The target is 5-carboxymethyl-2-hydroxymuconate Delta-isomerase from an unclassified Streptomyces, and the binder is a 71-residue minibinder.

Target sequence: MPHITIDYSADLDDAFDRRGFAAELHPLVARTISTSAAACKTRLRRVGETLVGEEAADTPLVHITVALMPGRTPEVRALLTESVLALLAEHLKPADGIRVETSVETREIDPSYRKS

Starting binder: NNNMSKAEKKKEKKRIRAILAVLSKISAFLREQRDKYAGDIEKAAKYATLTAIVKFLNSIKFGLMSYKRSL

Folding the sequences together gives this model.
């Protein structure tokens, strides 16, 4: 049941292989936290502007949130974020002069969660 | 490019998506094989070769993504 949100800068339309990434992401998440790839749901959210740091620079970003049920250890969650970050790097166009800031976090879903 | 109808552009975008899906499956398989050699000094040449092939496939994929958006 992991819900995955990927926020990415519009500047990355030609530099981020979103579909290829998602296709590998779901099996990776499933293996890492012992769930099924069929349960993974990813939303890609294209962000028109991303402003970073003291100067609010136009730096391209990718930020990923993996929302999962409670019960995984901090060690498993750390392995997950590290593994997702490494996979993400393989799906970004190599930057000759373009730095993309990337980050991954997990969030625990409230036990009141229900799905259809 | 400039001479394609709206219907022809839609059909071409669908073809490109199918090609990208195939390239993604090949790239994922090669990455999986490459990662078996990670950190193995005796297999460093195999790791480097698979990395180069994956990078080549990625460059093709990014070119196709750019072309698709131009339609």
């Amino acid at each position: 049941m992991p819900h995955i949100t990927i926020d990415y800068s519009a500047d990355l339309d030609d530099a981020f292989d979103r579909r290829g990434f998602a296709a590998e992401l779901h099996p990776l998440v499933a293996r890492t936290i012992s769930t099924s790839a069929a349960a993974c749901k990813t939303r890609l959210r294209r962000v028109g502007e991303t402003l970073v740091g003291e100067e609010a620079a136009d730096t391209p970003l990718v930020h990923i949130t993996v929302a999962l049920m409670p019960g995984r250890t901090p060690e498993v969650r750390a392995l997950l974020t590290e593994s997702v970050l490494a996979l993400l790097a393989e799906h970004l166009k190599p930057a000759d002069g373009i730095r993309v800031e990337t980050s991954v976090e997990t969030r625990e879903i409230d036990p009141s969660y229900r799905k259809s | 490019n400039n001479n394609m109808s709206k219907a022809e552009k839609k059909k071409e975008k669908k073809r490109i998506r199918a090609i990208l899906a195939v390239l993604s499956k090949i790239s994922a398989f090669l990455r999986e094989q490459r990662d078996k050699y990670a950190g193995d000094i005796e297999k460093a040449a195999k790791y480097a070769t698979l990395t180069a092939i994956v990078k080549f496939l990625n460059s093709i994929k990014f070119g196709l993504m750019s072309y698709k958006r131009s339609l």

The site is a largely acidic surface, with target Glu24, Glu90 and His91 on helices and Asp14 to Asp17, Leu92 and Lys93 in loops. All structures and changes in binding here are computed predictions, not laboratory measurements.

On the binder's first helix, Ala28 rests against target Glu24, Arg31 forms salt bridges with Glu24 and Glu90, and Arg34 also pairs with Glu90. On its second, Asn58 hydrogen-bonds to the Glu90 backbone, Phe62 lies between the target loops, and Lys61, Met65 and Arg69 meet their aspartates. Mutations are always in the binder, and each trial is compared with the reference, the best design so far.

Trial 1 introduces Ala21Lys, Ala28Arg and Ser66Ala, and predicted binding weakens relative to the reference. Arg28 keeps the contact with target Glu24 and extends to Pro27. Position 21 makes no lasting contact, and position 66 only grazes target Asp14 with either side chain. Nothing in these contacts explains the decline.

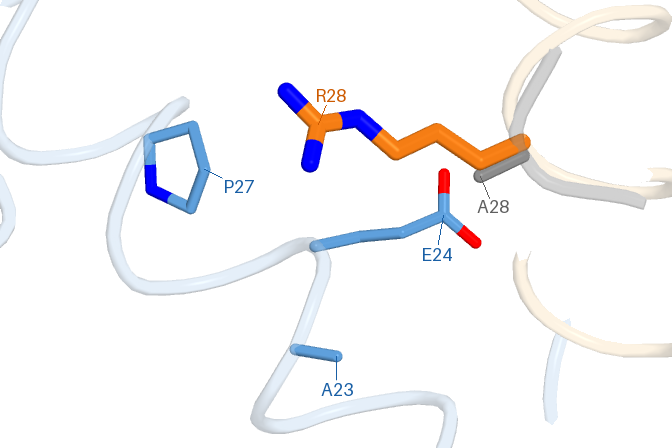
Ala28Arg beside target Ala23, Glu24 and Pro27, with the old side chain gray, the new one orange and target residues blue. Only one of the repeated predictions is pictured each time, with dashes for its possible hydrogen bonds; the text follows the consensus of the predictions, so the two can differ.

In trial 2, Arg31Lys, Met65Leu and Arg69Gln are predicted to be strongly unfavorable, and the binder can no longer be placed reliably. Glutamine lacks the charge that paired Arg69 with target Asp13 and Asp14. Lysine keeps its charge, but may span Glu24 and Glu90 less well than arginine's broad guanidinium group.

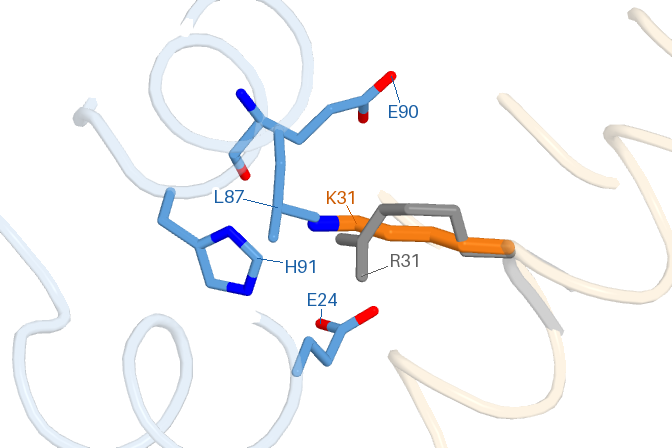
Arg31Lys overlaid on the earlier pose, near target Glu24, Leu87, Glu90 and His91.

Trial 3 combines Lys10Glu, Ala28Arg and Asn58Met, which make a better predicted binder. Position 58 trades its hydrogen bond to the target Glu90 backbone for packing against Asp17 and His91, which plausibly suits a long, flexible methionine. Arg28 lies against Glu24, and Glu10 is off the interface. Since Arg28 also appears in trial 1, it does not guarantee a gain. All three mutations enter the reference.

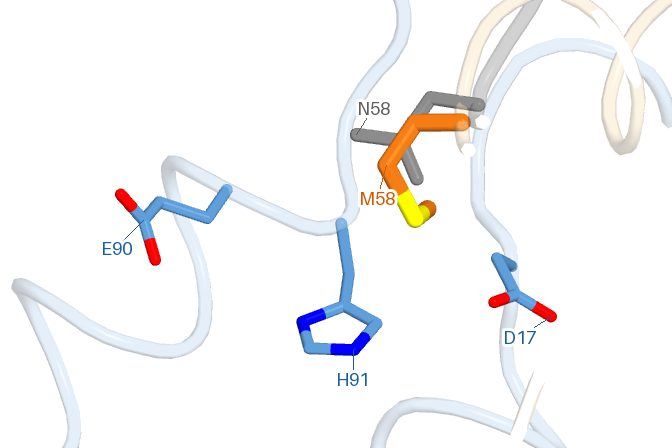
Asn58Met with target Asp17, Glu90 and His91.

With Arg34Lys, Phe62Lys and Arg69Asn in trial 4, predicted binding drops sharply and no dependable pose emerges. The Phe62 ring had nestled among target Ala15, Phe16, Asp17, Leu92 and Lys93, where a charged lysine is probably a poor substitute. The arginines that paired with Glu90 and Asp14 go too, so the blame cannot be divided.

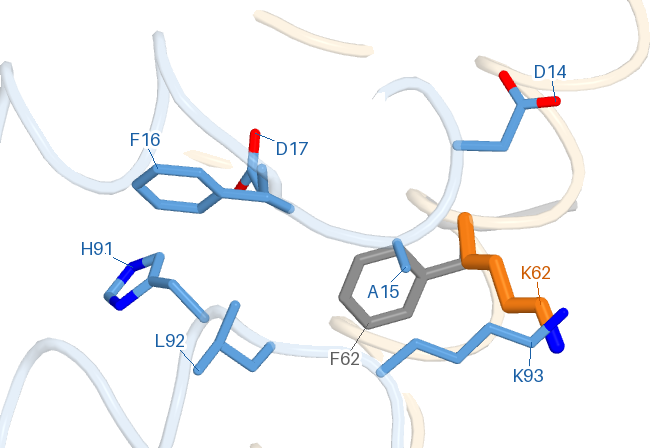
Phe62Lys overlaid on the earlier pose, among target Asp14 to Asp17 and His91 to Lys93.

Trial 5 carries Arg28Met, Arg31Glu, Met58Leu and Arg69Met, and predicted affinity decreases greatly, leaving the binder's placement uncertain. Three arginines facing acidic residues disappear. Glu31 would put a negative charge between target Glu24 and Glu90, so repulsion is a likely contributor.

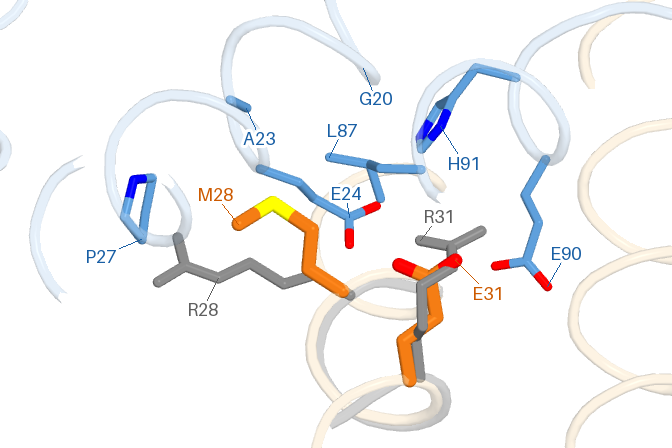
Arg31Glu and Arg28Met overlaid on the earlier pose, near target Glu24, Pro27, Leu87 and Glu90.

Trial 6 makes Arg31His, Arg34Lys, Phe62Val and Met65Asp, and modelled binding is far weaker, with no trustworthy pose. Histidine is shorter than Arg31 and mostly uncharged, while valine fills much less space than Phe62. Asp65 would face target Asp14 and Asp17, where methionine had packed without any conflict of charge.

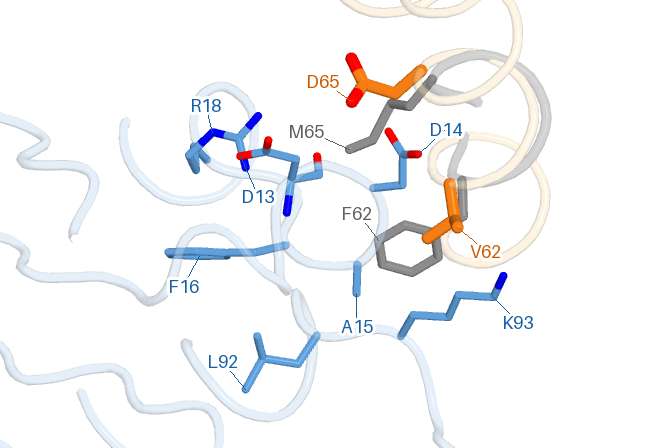
Phe62Val and Met65Asp overlaid on the earlier pose, near target Asp14, Ala15, Phe16 and Leu92.

In trial 7, Asn3His, Arg17Lys, Ser24Asp and Ser27Leu are favorable for predicted binding. The two serines had only brushed the target, and none of the new residues holds a contact. Elsewhere, binder Arg28 gains a salt bridge with target Glu24 and a hydrogen bond to the Ala23 backbone, while binder Asp35 pairs with the target's own Arg31.

In exchange, binder Arg31 loses its bridge to Glu24 and its packing on Glu90, though it stays paired with Glu90, and Met58 leaves target Asp17. The benefit therefore looks indirect, perhaps a resettling of the first helix. All four mutations are carried forward.

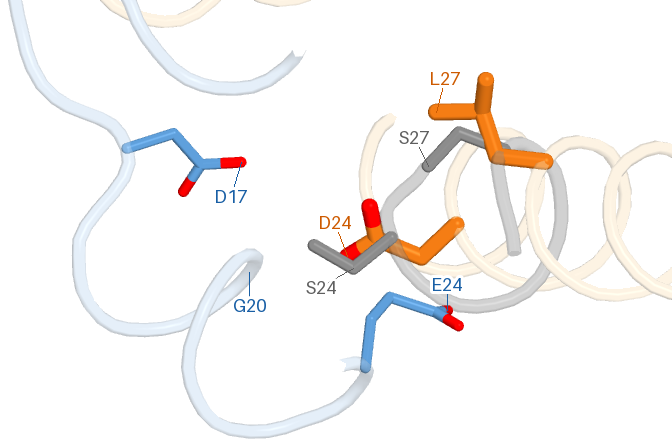
Ser24Asp and Ser27Leu with target Asp17, Gly20 and Glu24.

Trial 8 brings Lys61Thr, Phe62Tyr and Met65Tyr, giving a much poorer predicted binder whose pose is unresolved. All three original residues touched target Asp17, and threonine cannot replace the Lys61 salt bridge. The tyrosines may also crowd the loops, although this combination cannot show whether an added hydroxyl at position 62 is harmful alone.

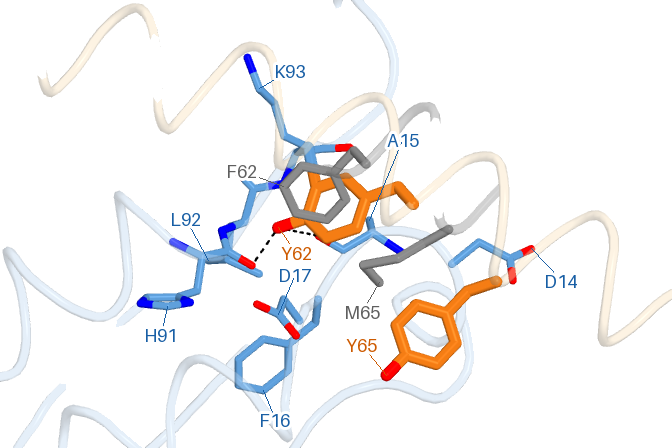
Phe62Tyr and Met65Tyr with target Asp14 to Asp17 and His91 to Lys93.

With Arg31Thr, Lys61Glu and Phe62Arg in trial 9, computed binding falls steeply and no convincing complex forms. Threonine cannot sustain the bridge to target Glu90, Glu61 would confront Asp17 with like charge, and Arg62 would bring positive charge toward Leu92 and Lys93. Any of these could matter.

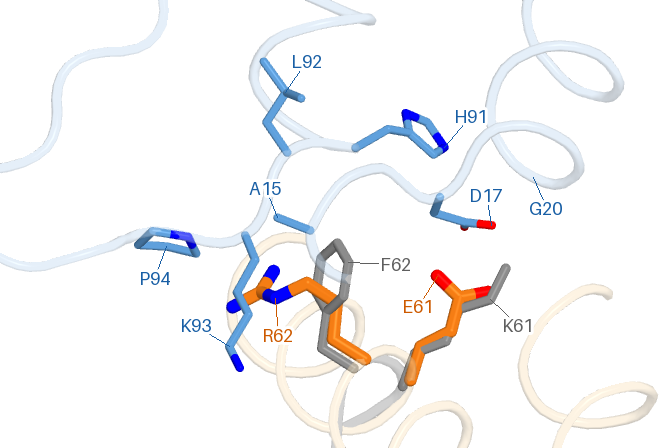
Phe62Arg and Lys61Glu overlaid on the earlier pose, near target Ala15, Asp17, Leu92 and Lys93.

Trial 10 tests Asn1His, Lys46Val and Thr51Asp, and expected affinity is greatly reduced, with no secure placement. Of the original residues, only Thr51 approached the target, skimming Glu90. An aspartate there might repel that glutamate, and valine might destabilize the second helix, but such sparse contacts leave the cause open.

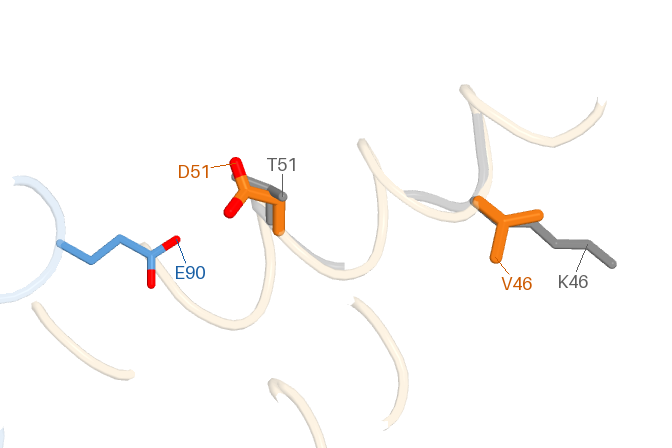
Thr51Asp and Lys46Val overlaid on the earlier pose, with target Glu90.

Trial 11 makes Arg28Gln, Arg31Lys, Arg34Asn and Phe62Ser, and predicted binding weakens severely, again without a reliable pose. The mutations replace the arginines that held target Glu24 and Glu90, and remove the ring between the loops. Both helices probably lose their footing.

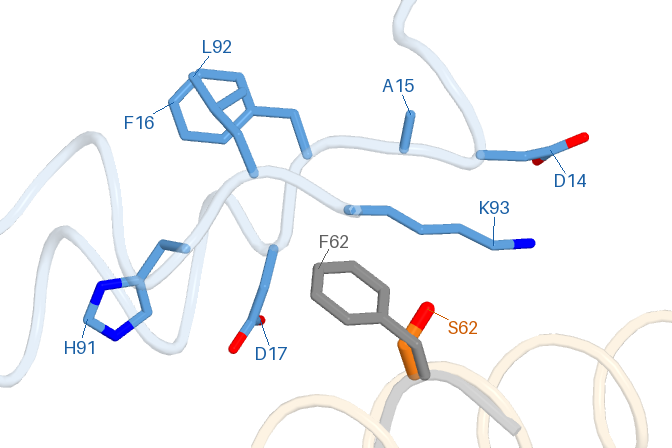
Phe62Ser overlaid on the earlier pose, among target Asp14 to Asp17 and His91 to Lys93.

In trial 12, Ile41Pro, Ser66Ala and Lys68Glu are predicted to favor binding. None of these positions holds a target contact before or after, so the interface offers no explanation. Proline may stiffen the loop between the binder's helices, and alanine suits a helix better than serine. The three mutations join the reference.

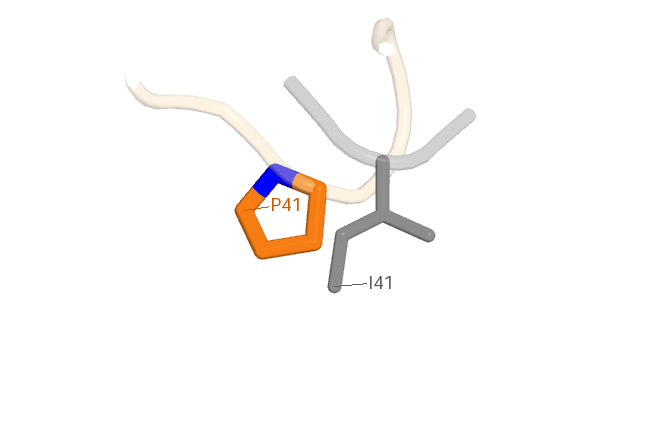
Ile41Pro, with no target residue close enough to be drawn.

Trial 13 combines Arg28Ile, Lys61Glu and Arg69Leu, making a poorer predicted binder that adopts a different pose. The salt bridges these positions made with target Glu24, Asp17 and Asp14 are gone. Ile28 has no steady partner, Glu61 pairs with target Arg31, and Leu69 lies against target Glu82. Losing that charge complementarity plausibly displaces the binder.

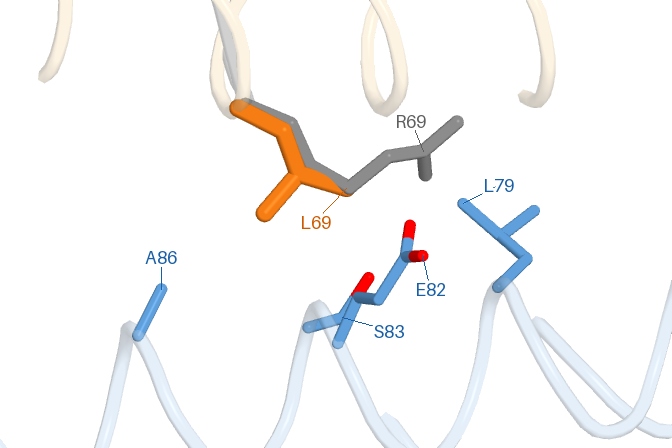
Arg69Leu with target Leu79, Glu82, Ser83 and Ala86, the old binder overlaid on the new pose.

With Arg34Ser, Asp35Pro and Arg69Phe in trial 14, predicted binding goes down a long way and the pose changes. Ser34 merely grazes target Lys93 instead of pairing with Glu90, and Phe69 leaves Asp14 for Glu75 and Leu79. Pro35 gives up the bridge to target Arg31 and may also distort the first helix.

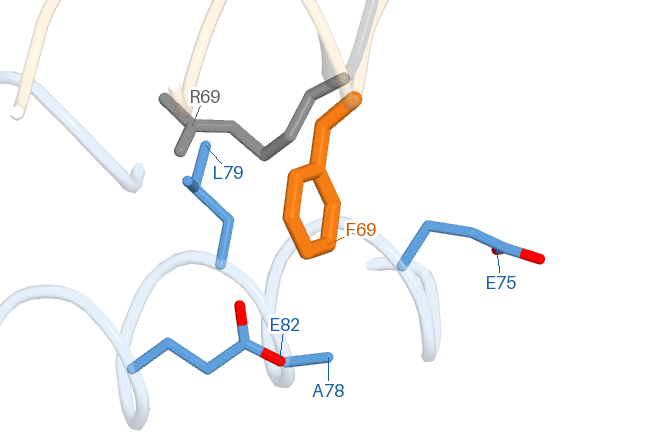
Arg69Phe with target Glu75, Ala78, Leu79 and Glu82, the old binder overlaid on the new pose.

Trial 15 carries Arg31Phe, Val54Leu and Met65Leu, and computed affinity decreases as the binder relocates. Phe31 cannot form a salt bridge with target Glu90 and settles against Gly71 and Arg72. Leu54 and Leu65, whose predecessors sat by target Glu90 and Asp17, only brush Gly71 and Leu79. These hydrophobic contacts seem inadequate compensation.

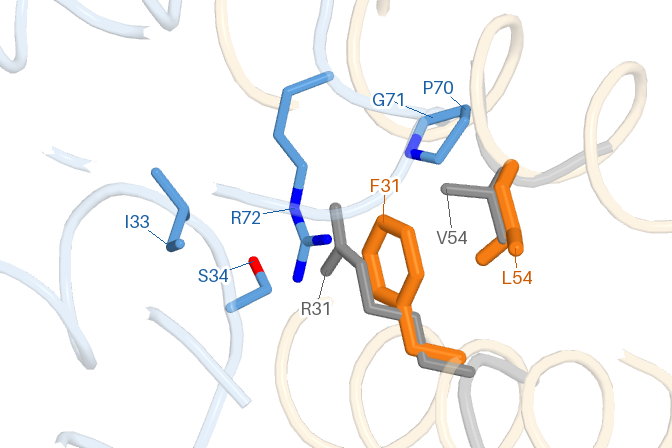
Arg31Phe and Val54Leu near target Pro70, Gly71 and Arg72, the old binder overlaid on the new pose.

Trial 16 introduces Lys11Glu, Val22Ile, Met58Val and Ala66Gly, and predicted binding is much weaker. Met58 had packed against target His91, whereas the shorter valine only skims Glu90. The other positions make no steady contact. Valine and glycine are also poorer helix formers than the residues they replace, so lost packing and a looser second helix may both contribute.

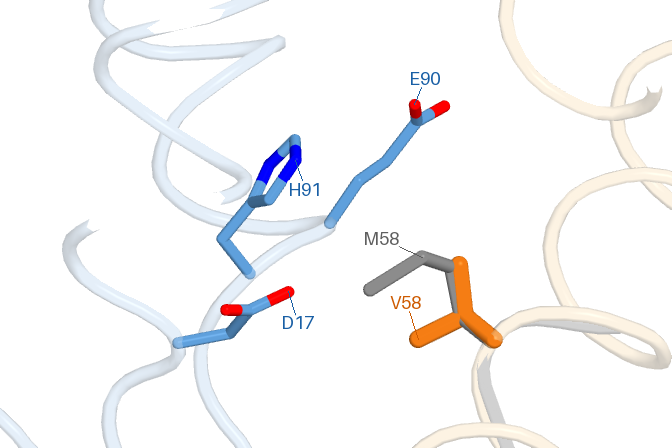
Met58Val with target Asp17, Glu90 and His91.

The best design overall comes from trial 12 and accumulates the mutations of trials 3, 7 and 12. Its modelled interface is confident, and it is predicted to bind far better than the starting design.

Final binder: NNHMSKAEKEKEKKRIKAILAVLDKILRFLREQRDKYAGDPEKAAKYATLTAIVKFLMSIKFGLMAYERSL

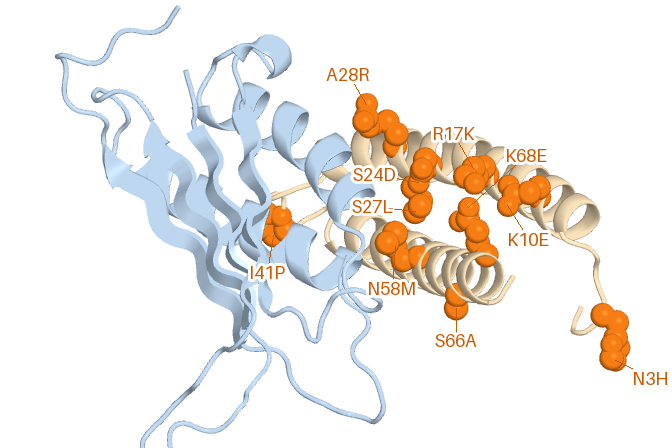
The final complex, with the target pale blue, the binder pale orange and side chains that differ from the start as orange spheres.

For this target, the predictions favor long, positively charged side chains on both binder helices. On the first, Arg28 engages target Glu24 and the Ala23 backbone, while Arg31 and Arg34 pair with Glu90. On the second, Lys61 pairs with Asp17 and Arg69 with Asp14. Binder Asp35 supplies the opposite charge for target Arg31. Alongside these salt bridges, the models favor nonpolar packing: Phe62 among target Ala15, Asp17, His91, Leu92 and Lys93, Met58 against His91, and Met65 against Asp17.

They argue against acidic residues at binder positions 31, 51, 61 and 65, against neutralizing the interface arginines, and against shortening Met58 or putting proline or glycine into the helices. Every variant replacing binder Arg31 or Phe62 fares worse, even with lysine or tyrosine as the respective substitute. Because mutations always come in groups, these preferences are inferences from combinations, and no single residue's contribution is isolated.